The target, a C-type lysozyme inhibitor domain-containing protein from Chitiniphilus (possibly one domain of it): MRHMALFALLLAAQAQAQAAPAGPHPLRLTGQYTCADDVRFHVRANIDGKTLYLYTPHRIFPLQQRSRNEGFEWANPELTWVGTPAASALHSEHGVVAHDCRKR

The starting design, a 91-residue minibinder: MEELLERILRVKEEYFESMGEKGREAERAFERRKEEILEDEGLSSEEKVLRLHELISELAFRYFGESESALPYLDRINKVADEVLDIIERR

Folding the sequences together gives this model.
């Protein structure tokens, strides 16, 4: 039973793909966002890729990146920003805050 | 790279000048941090421009908040950052 060589090749290919940057550099997320119902917000990502600040007219939400298979997810206990730059949403504990958000 | 550095600093100058007294306050904070970035020999030229972009953005939000009049300046410095990232990703 010599199945280990085939699995090793598959794992090496998957590990190499997982080791390469999968998504855009966090700084490319920095910018203005416009959503359905005229909701707008601004995002500023730190260069270290660990913290992102989401600005609304009322307050600033410091967000941390969460693991995700597709797109991005940035969150703190109060707010979650999830999706892609072209199609994202904001969720709070009370429901959807903004939807169909796209980078300007 | 010298062009991109010059461009982001020029946009910062225009932006902070447009903000009056708050711009002068932000300028003082910028100057304290700018030299730390530029003199850090552990940073590449590309990293220095990205650190300046981060600093300008941070100070702008701290001292000016959000305004629609800032959008052209923010778009211009974000474009510089995107161009630097393009260079890094193509090497």
């Amino acid at each position: 039973m010599r199945h280990m060589a085939l699995f090793a090749l598959l794992l090496a290919a998957q590990a190499q793909a997982q080791a390469a940057p999968a998504g855009p550099h966090p700084l490319r997320l920095t910018g203005q966002y416009t959503c359905a119902d005229d909701v707008r917000f601004h995002v500023r990502a730190n260069i270290d890729g660990k913290t992102l600040y989401l600005y609304t007219p009322h307050r600033i939400f410091p967000l941390q990146q969460r693991s995700r298979n597709e797109g991005f997810e940035w969150a703190n206990p109060e707010l979650t920003w999830v999706g892609t730059p072209a199609a994202s949403a904001l969720h709070s504990e009370h429901g959807v805050v903004a939807h169909d958000c796209r980078k300007r | 790279m010298e062009e991109l550095l010059e461009r982001i600093l020029r946009v910062k100058e225009e932006y902070f000048e447009s903000m009056g007294e708050k711009g002068r306050e932000a300028e003082r904070a910028f100057e304290r941090r700018k030299e730390e970035i530029l003199e850090d020999e552990g940073l590449s030229s590309e990293e220095k421009v990205l650190r300046l972009h981060e600093l300008i953005s941070e100070l702008a939000f701290r001292y000016f908040g959000e305004s629609e009049s800032a959008l052209p300046y923010l778009d211009r410095i974000n474009k510089v950052a995107d161009e630097v990232l393009d260079i890094i990703e193509r090497r």

The site spanned the target's helical L27 and R28, strand residues Q32, R40, H42, R44 and Y55, and loop residues H25, I47 and R104. The binder met it with helix 3, helix 4 and the loop between them. All structures and binding effects here were inferred by computation, and none was observed. Each variant was built on, and compared with, the best design so far, called the reference.

The mutation F61Y was predicted to be roughly neutral for affinity. On helix 3, phenylalanine had packed against the target's Y55. Tyrosine kept that contact and also reached the target's I60, apparently for little benefit. The starting design remained the reference.

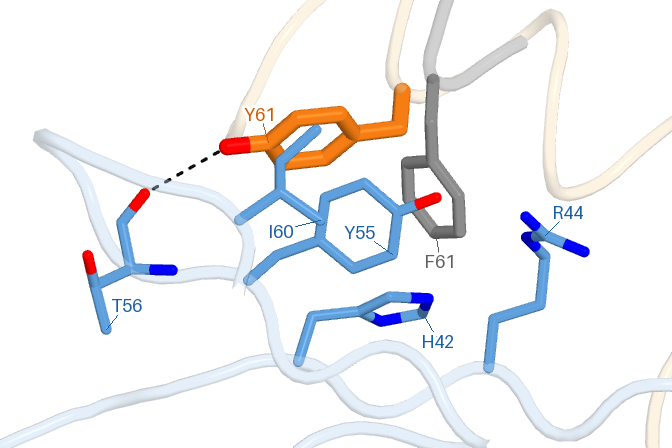
F61Y near the target's H42, Y55, T56 and I60, with the old side chain gray, the new one orange and target residues blue. The close-ups each come from a single predicted structure, whose polar contacts are dashed; the discussion ignores those that don't recur across predictions.

For L71F, computed affinity was essentially flat. The loop leucine had rested on the target's Q32, and the larger ring touched H42 as well. Meanwhile the binder's D75 lost its salt bridge to the target's R104, so gain and loss may have cancelled. The mutation was dropped.

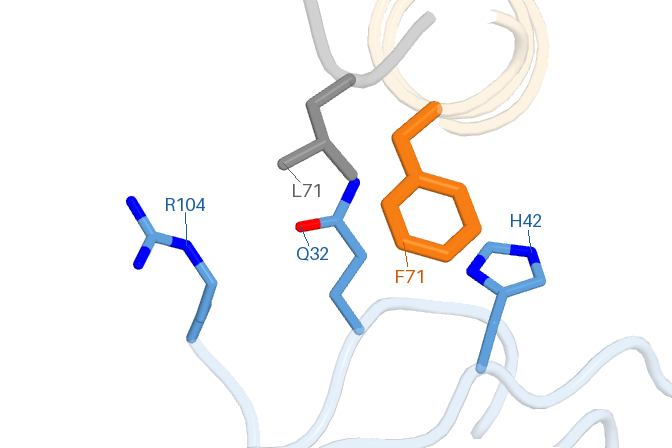
L71F with the target's Q32, H42 and R104.

If the binder carried F61Y/A70Y/L71N, its affinity was expected to rise. Y61 packed on the target's Y55 and I60 and hydrogen-bonded to the T56 backbone, which phenylalanine's ring cannot do. Y70 lay against the target's Q32 and R104, where alanine had made no lasting contact, and N71 traded packing on Q32 for a hydrogen bond from its own backbone.

The gain came despite lost salt bridges from the binder's E68 and D75. Since F61Y alone had been neutral, the loop mutations probably mattered, separately or together with it. This variant became the reference.

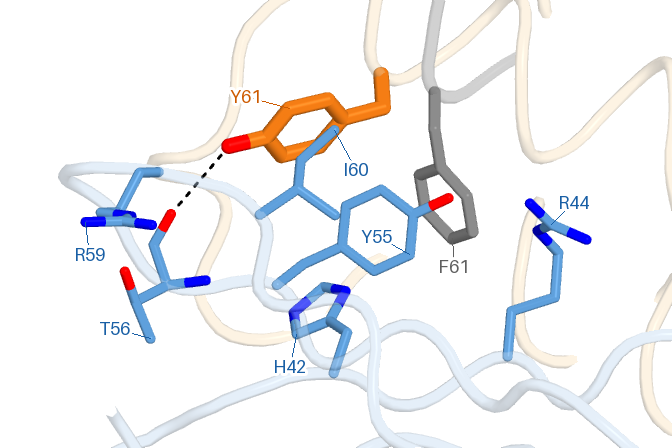
F61Y among the target's H42, R44, Y55, T56 and I60.

With L85K in place, the modelled binder underperformed the reference. On helix 4, leucine had nestled against the target's H25, L27 and R28. Lysine only grazed the target's T30, and the binder docked differently. A positive charge probably suited neither the greasy patch nor its arginine.

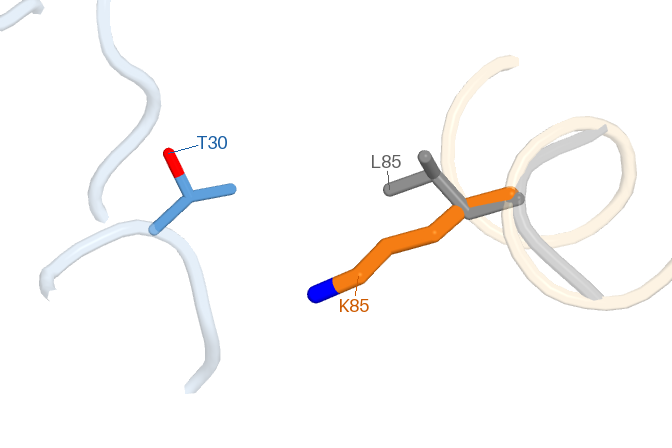
L85K and the target's T30, with the old binder laid onto the new pose.

Next, D86S lowered predicted binding. The helix 4 aspartate had formed a salt bridge with the target's R28, whereas serine offered only a hydrogen bond. Charge pairing seemed to matter here, and new packing of the binder's L74 on the target's H42 did not compensate.

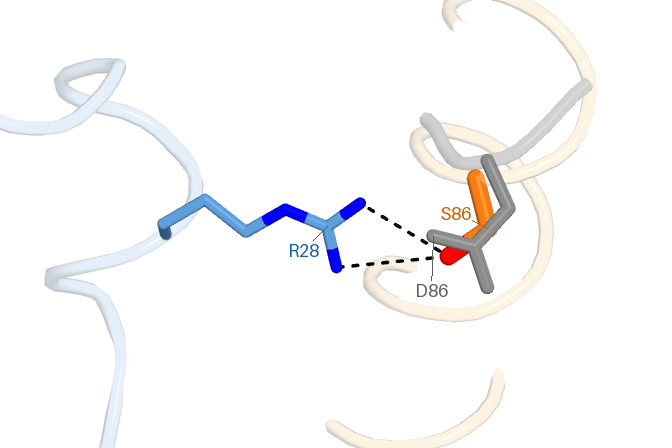
D86S beside the target's R28.

The combination L50V/S57D/L85W was predicted to reduce affinity sharply. The binder's L50 had packed on the target's L27 and I47, S57 on R44, and L85 on the patch around L27. The variant could not be placed with confidence, so its contacts were unknown. Tryptophan may have been too bulky, but no single mutation could be blamed.

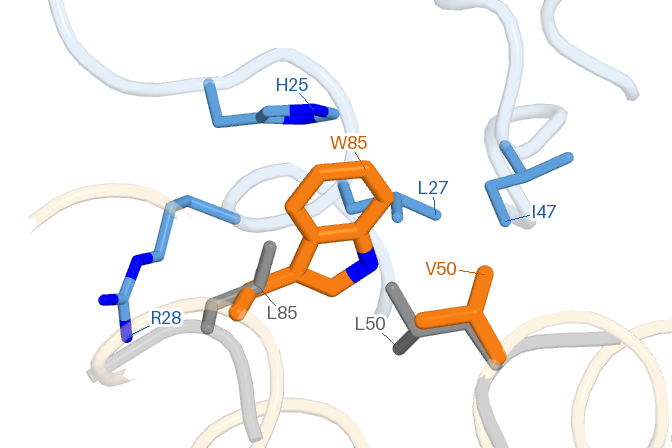
L85W and L50V near the target's H25, L27, R28 and I47, with the variant laid onto the earlier design's pose.

For E54D, computed affinity went up by a large margin. In the reference, this helix 3 glutamate had paired with the target's R44, packed on I47 and hydrogen-bonded to the I47 backbone. Aspartate, one carbon shorter, kept the salt bridge and packing but gave up the hydrogen bond.

Those local contacts did not explain the gain. Farther along, however, the binder's Y61 left the target's I60 to pack on and hydrogen-bond with H42, and the binder's S67 replaced E66 against the target's T56. The shorter acid may have let the helix and loop seat better. This variant became the reference.

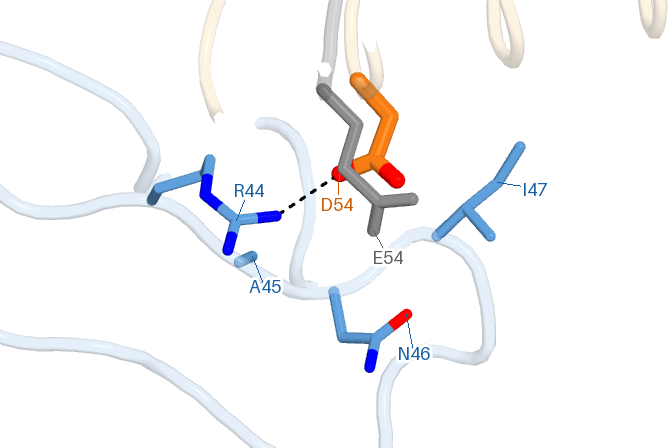
E54D with the target's R44, A45, N46 and I47.

If the binder carried E68S/Y70F/L74M, its affinity was expected to fall steeply. S68 lost the glutamate's packing on the target's P57, and M74 lost leucine's faint contact with Q32 and H42. F70 still lay on the target's Q32 but exchanged R104 for R40, while the binder's Y61 slipped from H42 back to I60. The missing hydroxyl at position 70 was only one possible cause.

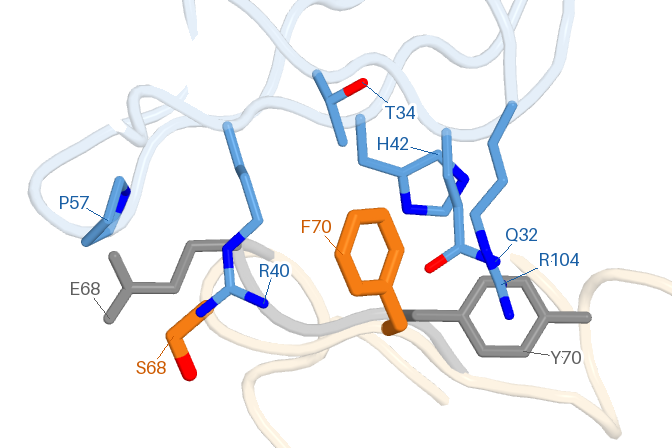
Y70F and E68S near the target's Q32, R40, H42, P57 and R104.

With E89D in place, the modelled binder fell far short of the reference. Near the end of helix 4, glutamate had formed a salt bridge with the target's R28. Aspartate held no stable contact, the pose shifted, and the binder's D82 lost its backbone hydrogen bond to R28. The shortening that had helped at position 54 apparently left this charge out of reach.

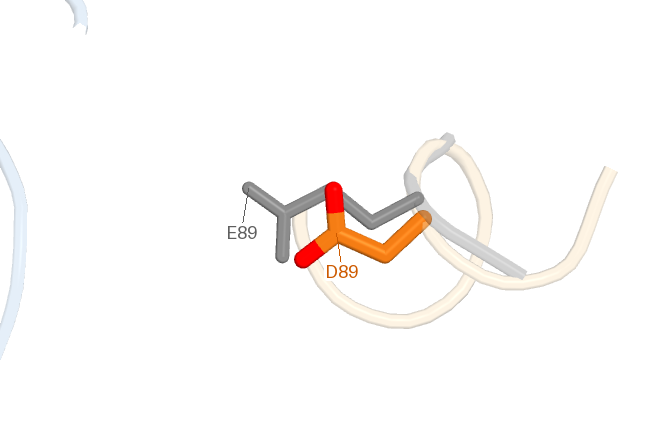
E89D, with the old binder laid onto the new pose and no target residue close enough to draw.

Then L50K/E66Q/S67D greatly lowered predicted binding, and no reliable pose emerged. The binder's L50 had packed on the target's L27, while E66 had merely brushed H42. S67 had been closely fitted, sharing a backbone-to-backbone hydrogen bond with the target's H42, packing on Y55 and T56, and bonding to the T56 backbone. A new charge at 50 or 67 could have been costly, though neither was isolated.

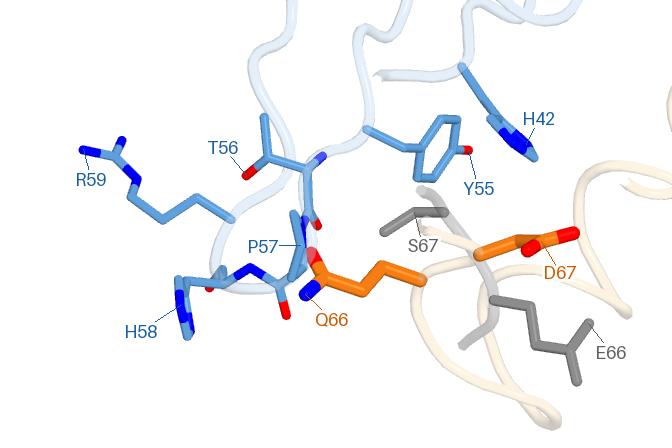
S67D and E66Q near the target's H42, Y55, T56 and P57, with the variant laid onto the earlier design's pose.

The combination E58R/S69R/Y70A was predicted to reduce affinity strongly. R58 on helix 3 packed on the target's R44 as glutamate had, but brought like charges together. In the loop, S69's backbone had hydrogen-bonded to the target's H42, whereas R69 only skimmed Q32 and R40. A70 retained just a trace of tyrosine's contact with the target's Q32 and R104. Either charge repulsion or a loosened loop could have explained the loss.

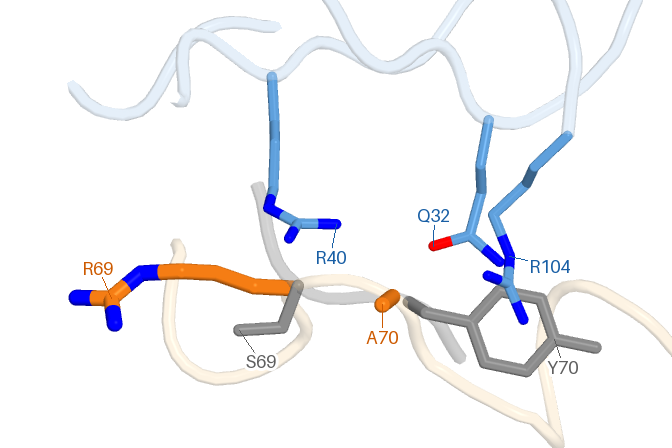
S69R and Y70A with the target's Q32, R40 and R104.

For L85V, computed affinity dropped far below the reference. Valine still touched the target's H25, L27 and R28, yet the pose shifted, the binder's Y61 lost the target's H42, and S67 stopped packing on T56. Being hydrophobic was evidently not enough. Leucine's length and shape may have helped position the whole binder.

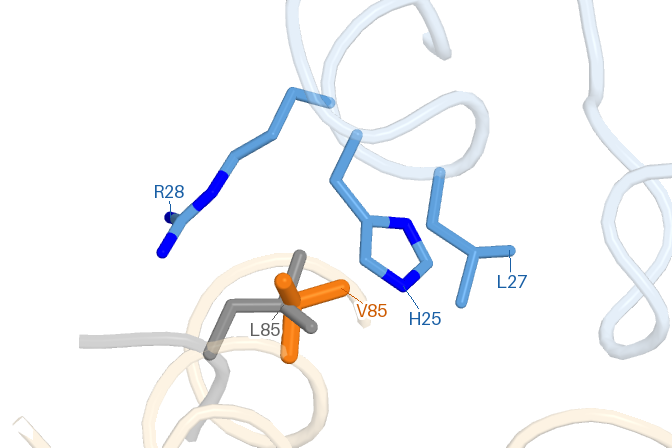
L85V against the target's H25, L27 and R28.

If the binder carried L50F/S67D/Y70S, its affinity was expected to fall substantially. F50 kept the target's L27 and added I47, but D67 and S70 held none of their predecessors' contacts, and the binder's Y61 again left the target's H42. The loop mutations were the likelier cause, although this variant could not prove it.

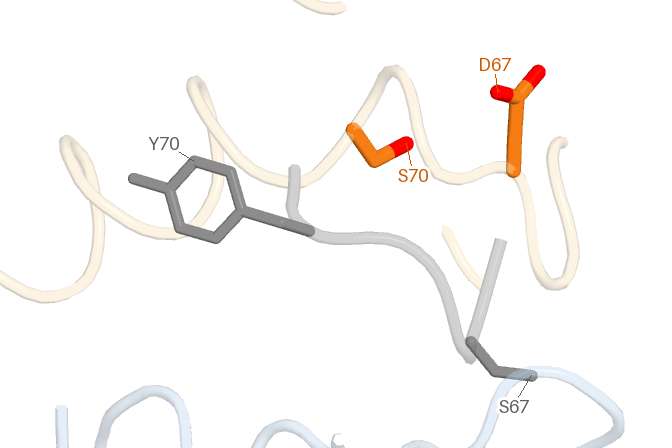
S67D and Y70S, with the old binder laid onto the new pose and no target residue close enough to draw.

With E58R alone in place, the modelled binder outperformed the reference. Arginine packed on the target's R44, as glutamate had, despite the like charges. Arginines can stack, and the binder's D54 may have softened the repulsion, but the contacts did not account for the gain. The result did suggest that the earlier loss with E58R/S69R/Y70A arose from its loop mutations. This variant became the reference.

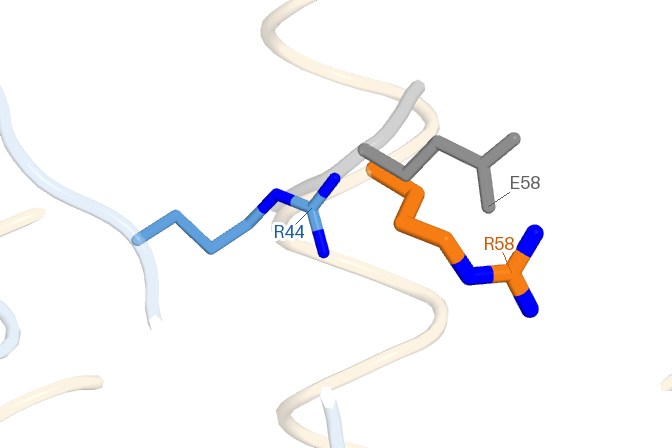
E58R beside the target's R44.

Here Y70D lowered predicted binding severely. Aspartate replaced the ring's packing on the target's Q32 and R104 with salt bridges to R40 and R104. However, the binder's Y61 lost the target's H42, and D54 stopped packing on I47. Opposite charges apparently could not substitute for the ring's broad surface and the fit it supported.

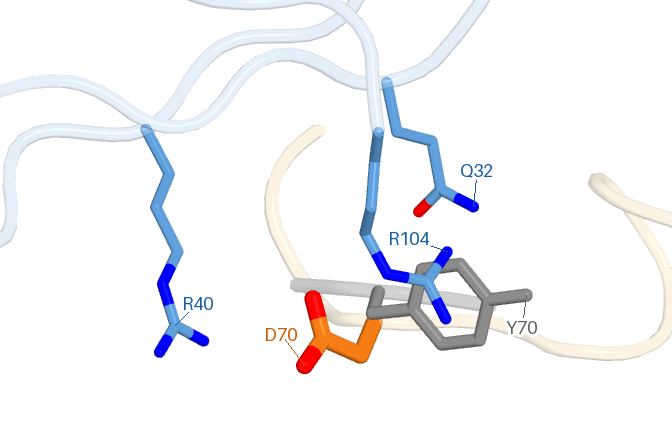
Y70D with the target's Q32, R40 and R104.

The mutation E66P was predicted to leave affinity about unchanged. Proline packed on the target's H42 and Y55, which glutamate had only grazed. Neighbouring contacts rearranged, with the binder's S67 changing its hydrogen bond to H42 and no longer packing on the target's T56. These trades seemed to balance, and the mutation was not kept.

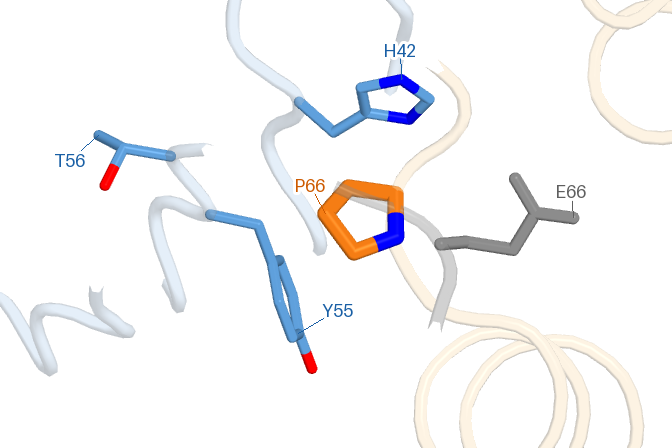
E66P near the target's H42, Y55 and T56.

The best design overall carried E54D/E58R/F61Y/A70Y/L71N. It had a confidently modelled interface and was predicted to bind far better than the start.

Its sequence: MEELLERILRVKEEYFESMGEKGREAERAFERRKEEILEDEGLSSEEKVLRLHDLISRLAYRYFGESESYNPYLDRINKVADEVLDIIERR

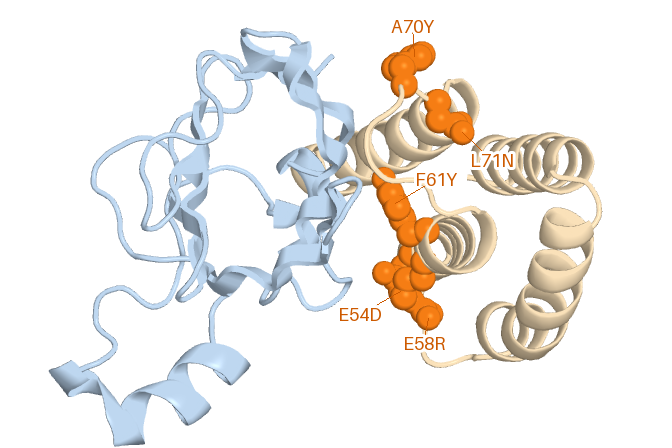
The whole final complex, with the target pale blue, the binder pale orange and side chains that differ from the start as orange spheres.

Taken together, the predictions favored a leucine at binder position 85 against the target's H25, L27 and R28, with the binder's D82, D86 and a full-length E89 pairing with R28. On helix 3 they favored a short acid at 54 and arginine at 58 beside the target's R44, and retained L50 on the target's L27. Tyrosine at 61 was best placed against the target's H42 and Y55, and its loss of H42 accompanied several large setbacks. In the loop they favored Y70 lying on the target's Q32 and R104, with S67, S69 and N71 making backbone hydrogen bonds to H42 and Q32, while position 66 tolerated proline.

The predictions disfavored shortening or charging L85, neutralizing D86, shortening E89 and replacing the Y70 ring with aspartate. Variants that altered S67 or S69 also fared poorly, though always with other mutations present. On this arginine-rich surface, side-chain reach and shape appeared to count at least as much as opposite charge.